Engineer: The target is a starvation-inducible DNA-binding protein from Bacillaceae, and the binder is a 72-residue minibinder. The sequence shown may be one domain of the target.

Target sequence: MSTEQRAKDVAELELQVNRQLSNLHVLYIKLHHYHWYVKGPHFFSLHEKFEDMYDSTKNHIDEIAEHMLAIKMKPCASMDEFMRNATIKEASGHEAADEMVETISDDLFAIGEESKQLIESLEEHQEFAIADVFHAMLEEYKKDDWMLRAYLNKE

Starting binder, the first parent: GPLDPDDPAVAEARVESLKEVMKAYRKIKYDPGASEETKAEAREKARSEVEQIAEQFGDDAGIEELLAYLSQ

In silico complex, binder last:
């Protein structure tokens, strides 16, 4: 493989990792928004669940960014970069409690599908440590999504 | 003679071997029935197997980072 092709592959991986890092920042803020503004008969459980999730999302953000630095990639670190790179959307500000849960479940699915492709590419380029960080995140989000879908009364 | 780490077939074998090691490790890592001791033994086994793969198929910066990761 030529030096030029290697550099292009690394740049593409960096872009893909930064897309997920950006998604996690958007998700982090959305979870705070929903934690503060959720109302209704399930307030106590949803208030706590959204907080638990943004706490774990903070840890995922830090682990990904630090492993990026370890392999000499440059993590995005500004709000402008996060918004340009993310594929998930900010909260509308009008979601009722069930819509908040459905939105988070949809976000976890999108992040999951994108990250599965990224894991394969990282492993093909022998970046197994950061790939395992993504594996760990997806295992945790799979459990979260099961709970969110149970709340929504979905299979 | 000795395996050429730049041979594409050797590189592919290295990647496939590492995938299998990490897949086996994750099966135990995420087993809710596994004790912390069992998970720690699986991590050490994975680390040792990664070292053996590096000796057989060649080392690179990715393997060095993976070994550091598995030593935590």
């Amino acid at each position: 493989m030529s030096t030029e092709q290697r550099a292009k592959d690394v740049a593409e991986l960096e872009l893909q990792v930064n897309r997920q890092l950006s998604n996690l920042h958007v998700l982090y803020i959305k979870l705070h928004h929903y934690h503060w503004y959720v109302k209704g008969p399930h307030f106590f459980s949803l208030h706590e669940k959204f907080e638990d999730m943004y706490d774990s999302t903070k840890n995922h953000i830090d682990e990904i960014a630090e492993h990026m630095l370890a392999i000499k990639m440059k993590p995005c670190a500004s709000m402008d970069e996060f918004m340009r790179n993310a594929t998930i959307k900010e909260a509308s500000g009008h979601e009722a409690a069930d819509e908040m849960v459905e939105t988070i479940s949809d976000d976890l699915f999108a992040i999951g599908e994108e990250s599965k492709q990224l894991i394969e590419s990282l492993e093909e380029h022998q970046e197994f440590a950061i790939a395992d960080v993504f594996h760990a995140m997806l295992e945790e989000y799979k459990k979260d999504d099961w709970m969110l879908r149970a709340y929504l009364n979905k299979e | 003679g000795p395996l050429d780490p730049d041979d594409p077939a050797v590189a592919e074998a290295r990647v496939e071997s590492l995938k299998e090691v990490m897949k086996a490790y994750r099966k135990i890592k995420y087993d809710p029935g596994a004790s912390e001791e069992t998970k720690a033994e699986a991590r050490e086994k994975a680390r040792s197997e990664v070292e053996q793969i590096a000796e057989q198929f060649g080392d690179d910066a990715g393997i060095e980072e993976l070994l550091a990761y598995l030593s935590q």

Every structure and every outcome discussed here comes from a prediction model's judgment of the interface, and nothing has been measured in a lab.

Engineer: The first variant has one replacement, E65→N. In the parent, binder E65 sits on helix 3 and only grazes the target's H67, A70, I71 and A129. What does the swap do?

Analyst: It performs about level with the parent in silico, so the parent stays. N65 still makes only glancing contact, now with target A70, I71, E127 and A129, while binder R26 gains a salt bridge with E123. Removing a charge that had no firm partner probably changes little.

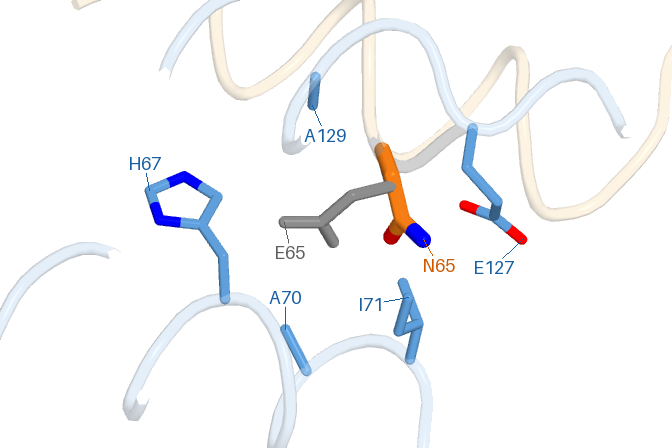
E65→N beside target residues H67, A70, I71, E127 and A129, with the old side chain gray, the new one orange and the target's residues blue. Only one of the repeated predictions is pictured each time, with dashes for its possible hydrogen bonds; the discussion ignores those that don't recur across predictions.

Engineer: Next come four replacements on helix 1: R14→Q, L18→P, K19→R and Y30→K. In the parent, R14 hydrogen-bonds to the target's Q126 and L18 lies against F128. K19 forms a salt bridge with E120 and also touches E123 and F128. Y30 hydrogen-bonds to the backbone of A136 and rests on A136 and E139.

Analyst: This variant is expected to be a far weaker binder, and the parent is kept. The model does not settle on a binding pose, so there are no new contacts to read. Proline tends to disrupt a helix, which makes L18→P a plausible culprit, but the four changes are not separated.

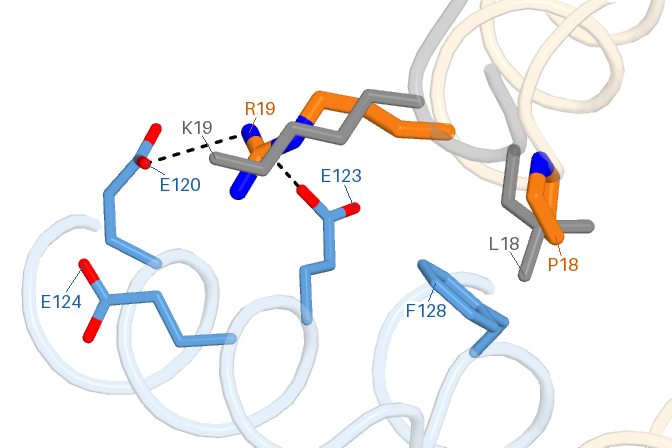
K19→R and L18→P near target residues E120, E123, E124 and F128.

Engineer: What about R26→V alone? R26, also on helix 1, forms a salt bridge with the target's D132 and lies against H135.

Analyst: It underperforms the parent in silico by a wide margin and is dropped. Again no reliable pose emerges. Valine carries no charge, so the likely cost is the pairing with acidic D132.

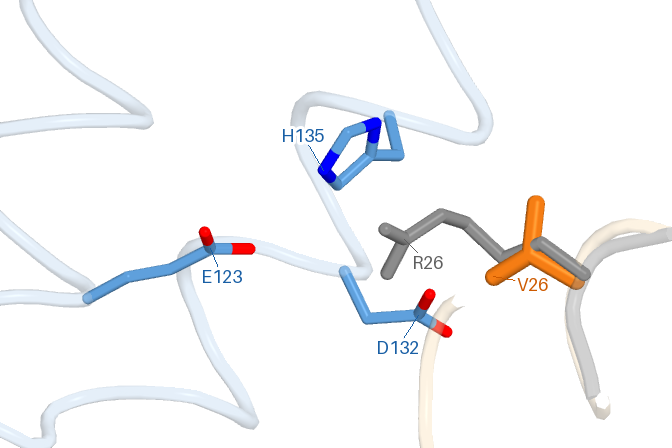
R26→V laid onto the earlier design's pose, with target residues E123, D132 and H135.

Engineer: The next variant combines R14→P, K19→E, D60→E and Y69→P. R14 and the loop residue D60 each hydrogen-bond to the target's Q126, and K19 pairs with E120. Y69, on helix 3, hydrogen-bonds to D132 and rests on H67, A129, D132 and V133.

Analyst: It is expected to be a much weaker binder, so the parent remains. The predicted complex is too uncertain to give new contacts. K19→E would put a negative charge near the target's acidic E120 and E123, and two prolines enter helices. Either could hurt, and the variant cannot say which does.

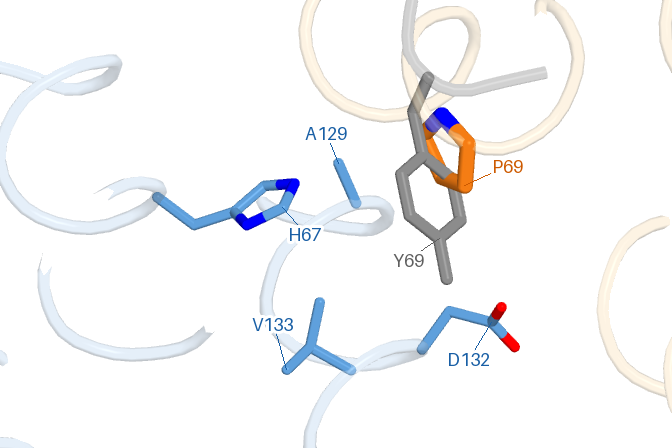
Y69→P laid onto the earlier design's pose, with target residues H67, A129, D132 and V133.

Engineer: Now V15→K with M22→F, both on helix 1. V15 rests on the target's Q126, and M22 on D132.

Analyst: The pair underperforms the parent in silico, though without a collapse, and is not carried forward. K15 gains a salt bridge with the target's E124 and keeps touching Q126, while F22 reaches F128 as well as D132. Binder R26 trades its D132 salt bridge for one with E123, and binder E65 comes near the like-charged E127. The new contacts at 15 and 22 look favorable, so they do not explain the loss.

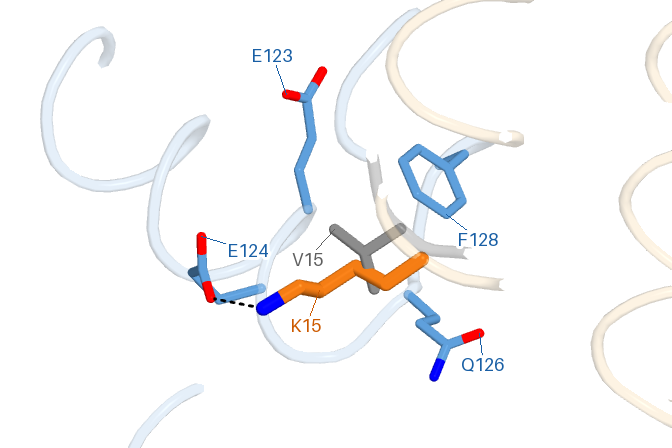
V15→K near target residues E123, E124, Q126 and F128.

Engineer: Those same two replacements, V15→K and M22→F, now come with K19→I and K23→R. K19 has the E120 salt bridge and its contacts with E123 and F128, while K23 has no steady contact with the target.

Analyst: This variant outperforms the parent in silico by a large margin, and all four replacements carry forward. K15 again pairs with the target's E124. I19 rests on E123, R23 forms a salt bridge with E123, and F22 spreads over E123, F128, A131 and D132. Binder Y30 now hydrogen-bonds to D132. Since V15→K and M22→F fall short without the other two, K19→I and K23→R together make the difference here. The new charge pairing at R23 is a likely contributor.

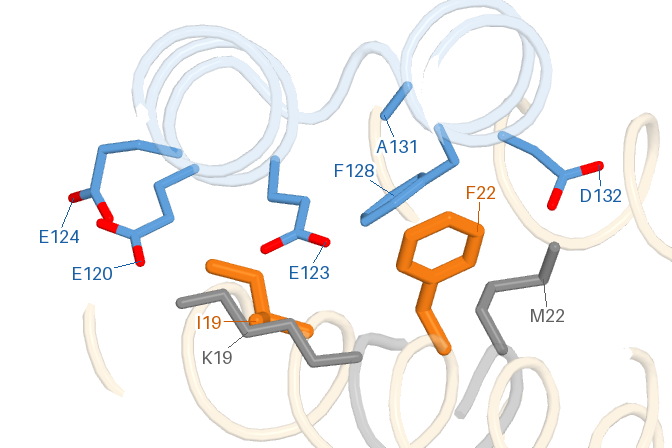
K19→I and M22→F near target residues E120, E123, E124, F128, A131 and D132.

Engineer: On that new parent, I19→F is joined by Y69→R. I19 rests on the target's E123, and Y69 touches A129 and D132 and hydrogen-bonds to D132.

Analyst: The double replacement is expected to bind far more weakly, so the parent stands. The model offers no trustworthy pose. An arginine could in principle pair with D132, so charge alone does not account for the failure, and the two changes cannot be told apart.

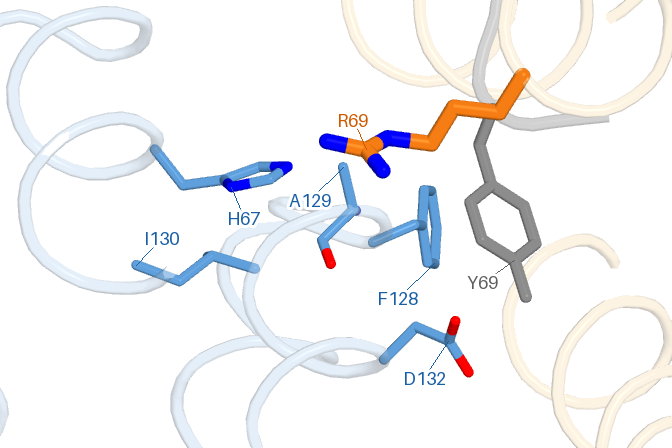
Y69→R laid onto the earlier design's pose, with target residues H67, F128, A129, I130 and D132.

Engineer: The next set is E12→S, F22→V, E65→L and L66→F. E12 sits near the like-charged E124 of the target. F22 covers E123, F128, A131 and D132. On helix 3, E65 is close to E127 and touches F128, which L66 also contacts.

Analyst: In silico this falls far below the parent, which is retained. V22 reaches only F128, S12 has no steady contact, L65 moves to the target's A70, and F66 touches F128 and A129. Binder I19 and R23 both lose E123. Valine is much smaller than phenylalanine, so lost coverage at 22 is a reasonable suspicion, though not an isolated one.

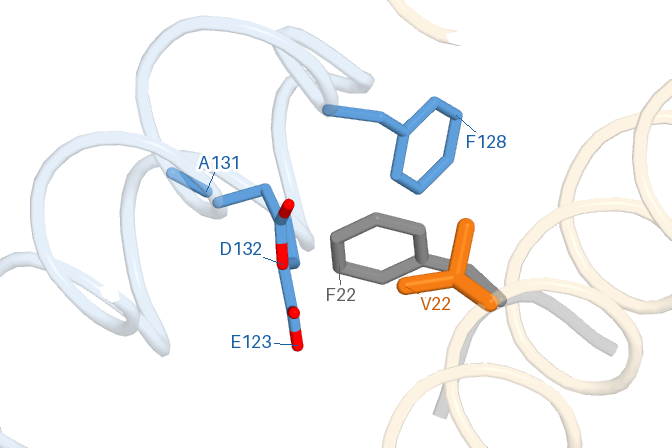
F22→V near target residues E123, F128, A131 and D132.

Engineer: Then E12→L, L18→A, K29→F and Y69→M. E12 is again near the target's E124, and L18 only brushes Q126 and F128. K29, on helix 1, forms a salt bridge with D132, the same residue that Y69 hydrogen-bonds to.

Analyst: It is predicted to be a much weaker binder and is set aside. L12 and F29 make no steady contact, A18 rests on the target's F128, and M69 touches F128, A129 and D132. Binder R26 gains a hydrogen bond to H135. D132 loses both its salt bridge with K29 and its hydrogen bond with Y69, which may be the main cost, but the four changes act together.

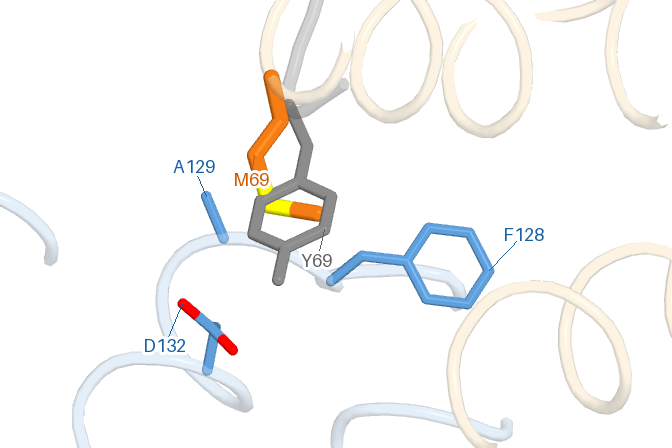
Y69→M near target residues F128, A129 and D132.

Engineer: How about K15→R, I19→R, F22→M and K29→R? K15 pairs with the target's E124, I19 rests on E123, F22 covers E123, F128, A131 and D132, and K29 pairs with D132.

Analyst: The result is far worse than the parent in silico, and nothing carries over. The binder shifts its pose. R15 keeps the E124 salt bridge, R19 forms one with E123, and R29 keeps the one with D132. M22, however, touches only D132, and binder R23 loses E123. Added positive charge evidently does not rescue the variant, and the smaller hydrophobic contact at 22 may be part of why.

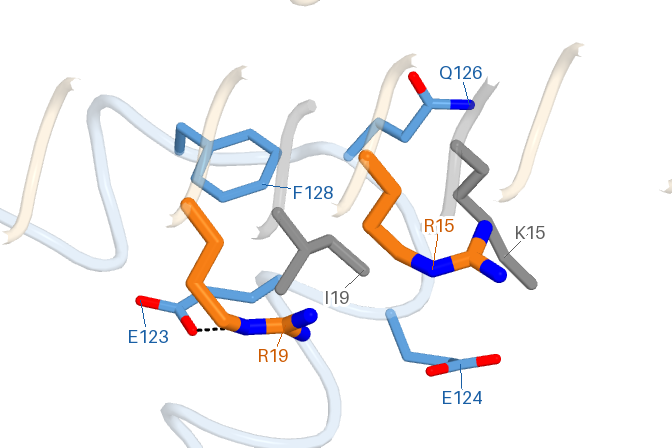
K15→R and I19→R near target residues E123, E124, Q126 and F128.

Engineer: Y69→M now stands alone. The parent's Y69 touches the target's A129 and D132 and hydrogen-bonds to D132.

Analyst: This single replacement is expected to make a far weaker binder, so Y69 stays. M69 still touches D132 but loses the hydrogen bond. Around it, binder F22 gives up A131 and D132, and Y30 no longer rests on D132. New contacts from binder L18, R26 and E65 do not make up for this. Methionine lacks tyrosine's hydroxyl, which likely explains at least part of the drop.

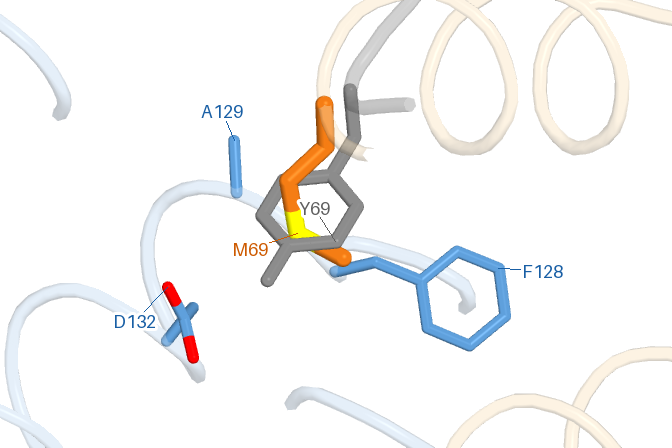
Y69→M near target residues F128, A129 and D132.

Engineer: And A40→R, on helix 2? A40 has no steady contact with the target.

Analyst: The two designs are practically tied in silico, and the parent is kept. R40 finds no steady contact either, so the position probably lies too far from the target to matter much.

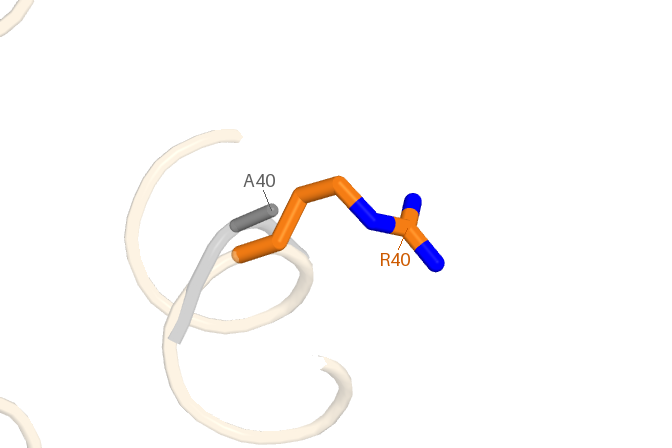
A40→R, with no target residue close enough to be drawn.

Engineer: The next variant pairs R23→E with G62→V. R23 touches the target's E123 and forms a salt bridge with it. G62, on helix 3, lies at the fringe of Q126 and F128.

Analyst: It underperforms by a wide margin in silico and is rejected. No dependable pose results. Glutamate at 23 would turn an attraction to E123 into a repulsion, a likely problem, although G62→V is not ruled out as a cause.

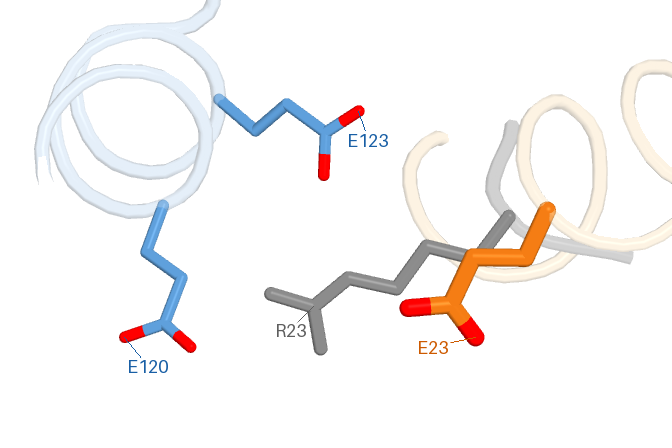
R23→E near target residues E120 and E123.

Engineer: R26→V comes up again, this time on the current parent. Here R26 pairs with the target's E123 rather than D132, and still lies against H135.

Analyst: Now the variant outperforms its parent in silico, and V26 carries forward. V26 keeps the contact with the target's H135, and binder F22 reaches H135 too. The same replacement fails on the starting design, so context matters. One plausible reason is that R23 already pairs with E123 here, which makes a second positive charge less necessary.

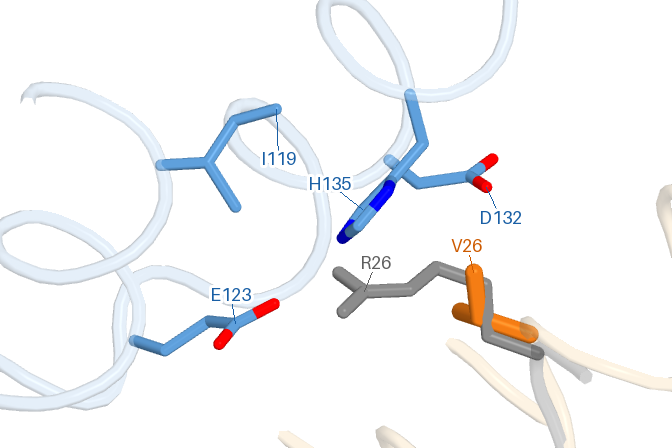
R26→V near target residues I119, E123, D132 and H135.

Engineer: What follows from E20→K on helix 1? E20 has no steady contact with the target.

Analyst: Its predicted standing is essentially unchanged, so the parent stays as it is. K20 makes no steady contact either. Even a full reversal of charge seems to count for little at this position.

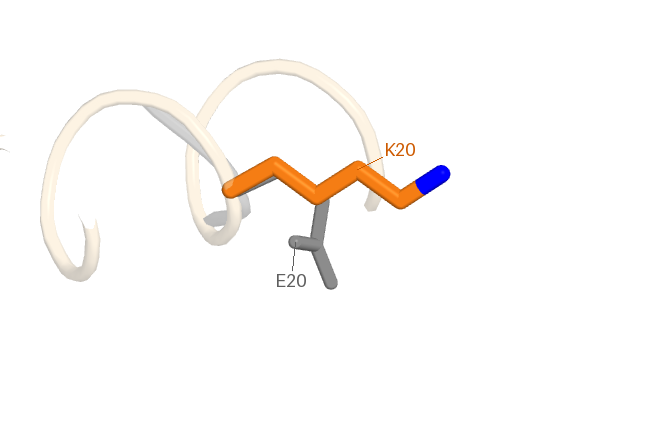
E20→K, with no target residue close enough to be drawn.

Engineer: Two helix 3 replacements come next, I63→V and E65→N. I63 has no steady contact, while E65 touches the target's F128 and sits near the like-charged E127.

Analyst: The pair is expected to be a stronger binder than the parent, and both replacements are kept. N65's side chain hydrogen-bonds to the backbone of the target's Q126, and binder I19 now reaches F128 as well as E123. V63 still touches nothing steadily. Losing a negative charge beside E127 probably helps, but the two changes are not tested apart on this parent.

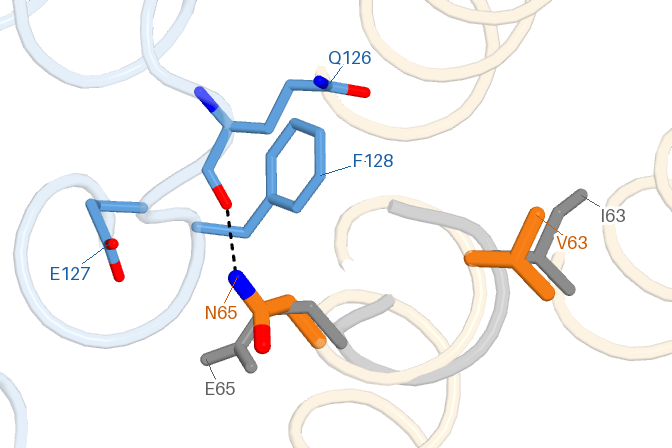
E65→N and I63→V near target residues Q126, E127 and F128.

Engineer: Is I19→F any different on its own? I19 now rests on the target's E123 and F128.

Analyst: It is predicted to bind much more weakly, and I19 is retained. F19 touches E123 but loses F128, and binder K15 loses its contact with Q126. Y30 gains hydrogen bonds to the backbones of D132 and A136, without rescuing the result. The larger ring probably does not fit where isoleucine does.

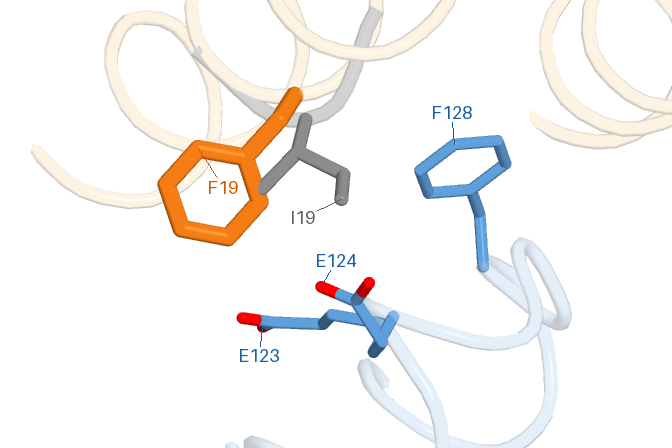
I19→F near target residues E123, E124 and F128.

Engineer: Next are F22→M, R23→D, K29→E and Y69→Q. F22 covers the target's E123, F128, A131, D132 and H135. R23 pairs with E123, K29 pairs with D132, and Y69 hydrogen-bonds to D132.

Analyst: The variant ranks far below the parent in silico and goes no further. The prediction gives no convincing pose. Two of the changes place negative charges where the parent has positive ones facing acidic residues, so repulsion is a likely factor. The individual shares remain unknown.

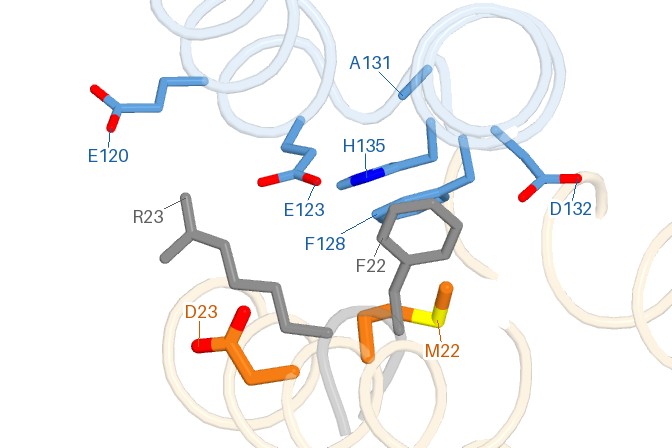
F22→M and R23→D laid onto the earlier design's pose, with target residues E120, E123, F128, A131, D132 and H135.

Engineer: And F22→W alone, against that same broad set of contacts?

Analyst: It is expected to be a weaker binder, by a clear but not extreme margin, so F22 remains. W22 hydrogen-bonds to the target's E123 and touches E123, F128 and D132, but loses A131 and H135. Binder N65 also loses its hydrogen bond to the backbone of Q126. The bulkier ring system probably fits less well here, despite its extra hydrogen bond.

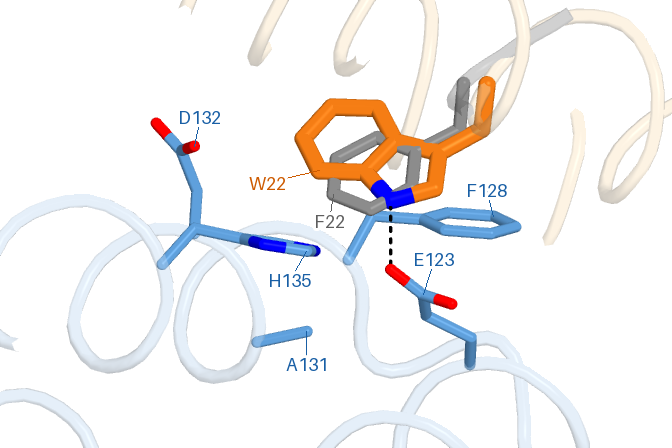
F22→W near target residues E123, F128, A131, D132 and H135.

Engineer: Which design stands at the end?

Analyst: The overall best is the parent carrying V15→K, K19→I, M22→F, K23→R, R26→V, I63→V and E65→N. It far outperforms the starting design in silico, with a confidently predicted interface, though whether it really binds is unknown.

Final binder: GPLDPDDPAVAEARKESLIEVFRAYVKIKYDPGASEETKAEAREKARSEVEQIAEQFGDDAGVENLLAYLSQ

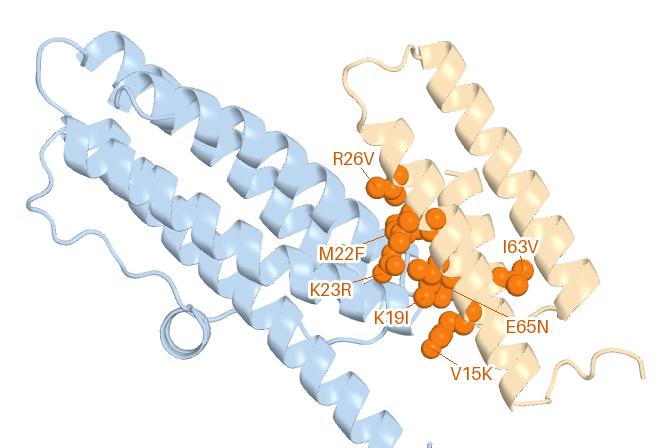
The whole final complex, with the target pale blue, the binder pale orange and the side chains that differ from the start shown as orange spheres.

Engineer: What does this target want from a binder?

Analyst: The predictions favor a helix 1 that mixes positive charge with well-fitted hydrophobic groups, supported by helix 3. The target's surface is acidic around E123, E124 and D132, and K15, R23 and K29 each form a salt bridge there. Negative charge at 23 or 29 appears only in variants that fail, always alongside other changes, so avoiding it is sensible but not proven position by position.

Between those charges, F22 spans F128, A131 and H135. Tryptophan is predicted to be worse there, and valine and methionine occur only in failing combinations on the later parents. I19 suits the spot by E123 and F128, where phenylalanine alone does badly. V26 works against H135, but only once the surrounding helix has changed, so a replacement that fails in one design can merit another look in a later one.

On helix 3, Y69 is the clearest requirement: it contacts A129 and D132 and hydrogen-bonds to D132, and methionine alone is costly. L66 rests on F128, and N65 offers a neutral, polar side chain to the backbone of Q126, though its benefit is seen only together with I63→V. Y30, with contacts reaching D132, H135, A136 and E139, is also worth keeping, though its one replacement is tested only in a group.

Prolines within the helices are best avoided, as they appear only in failing groups. Positions 20 and 40 touch nothing steadily, and the single changes tried there make little difference. E12 still sits near the like-charged E124, but its replacements come only in failing groups, so that question stays open.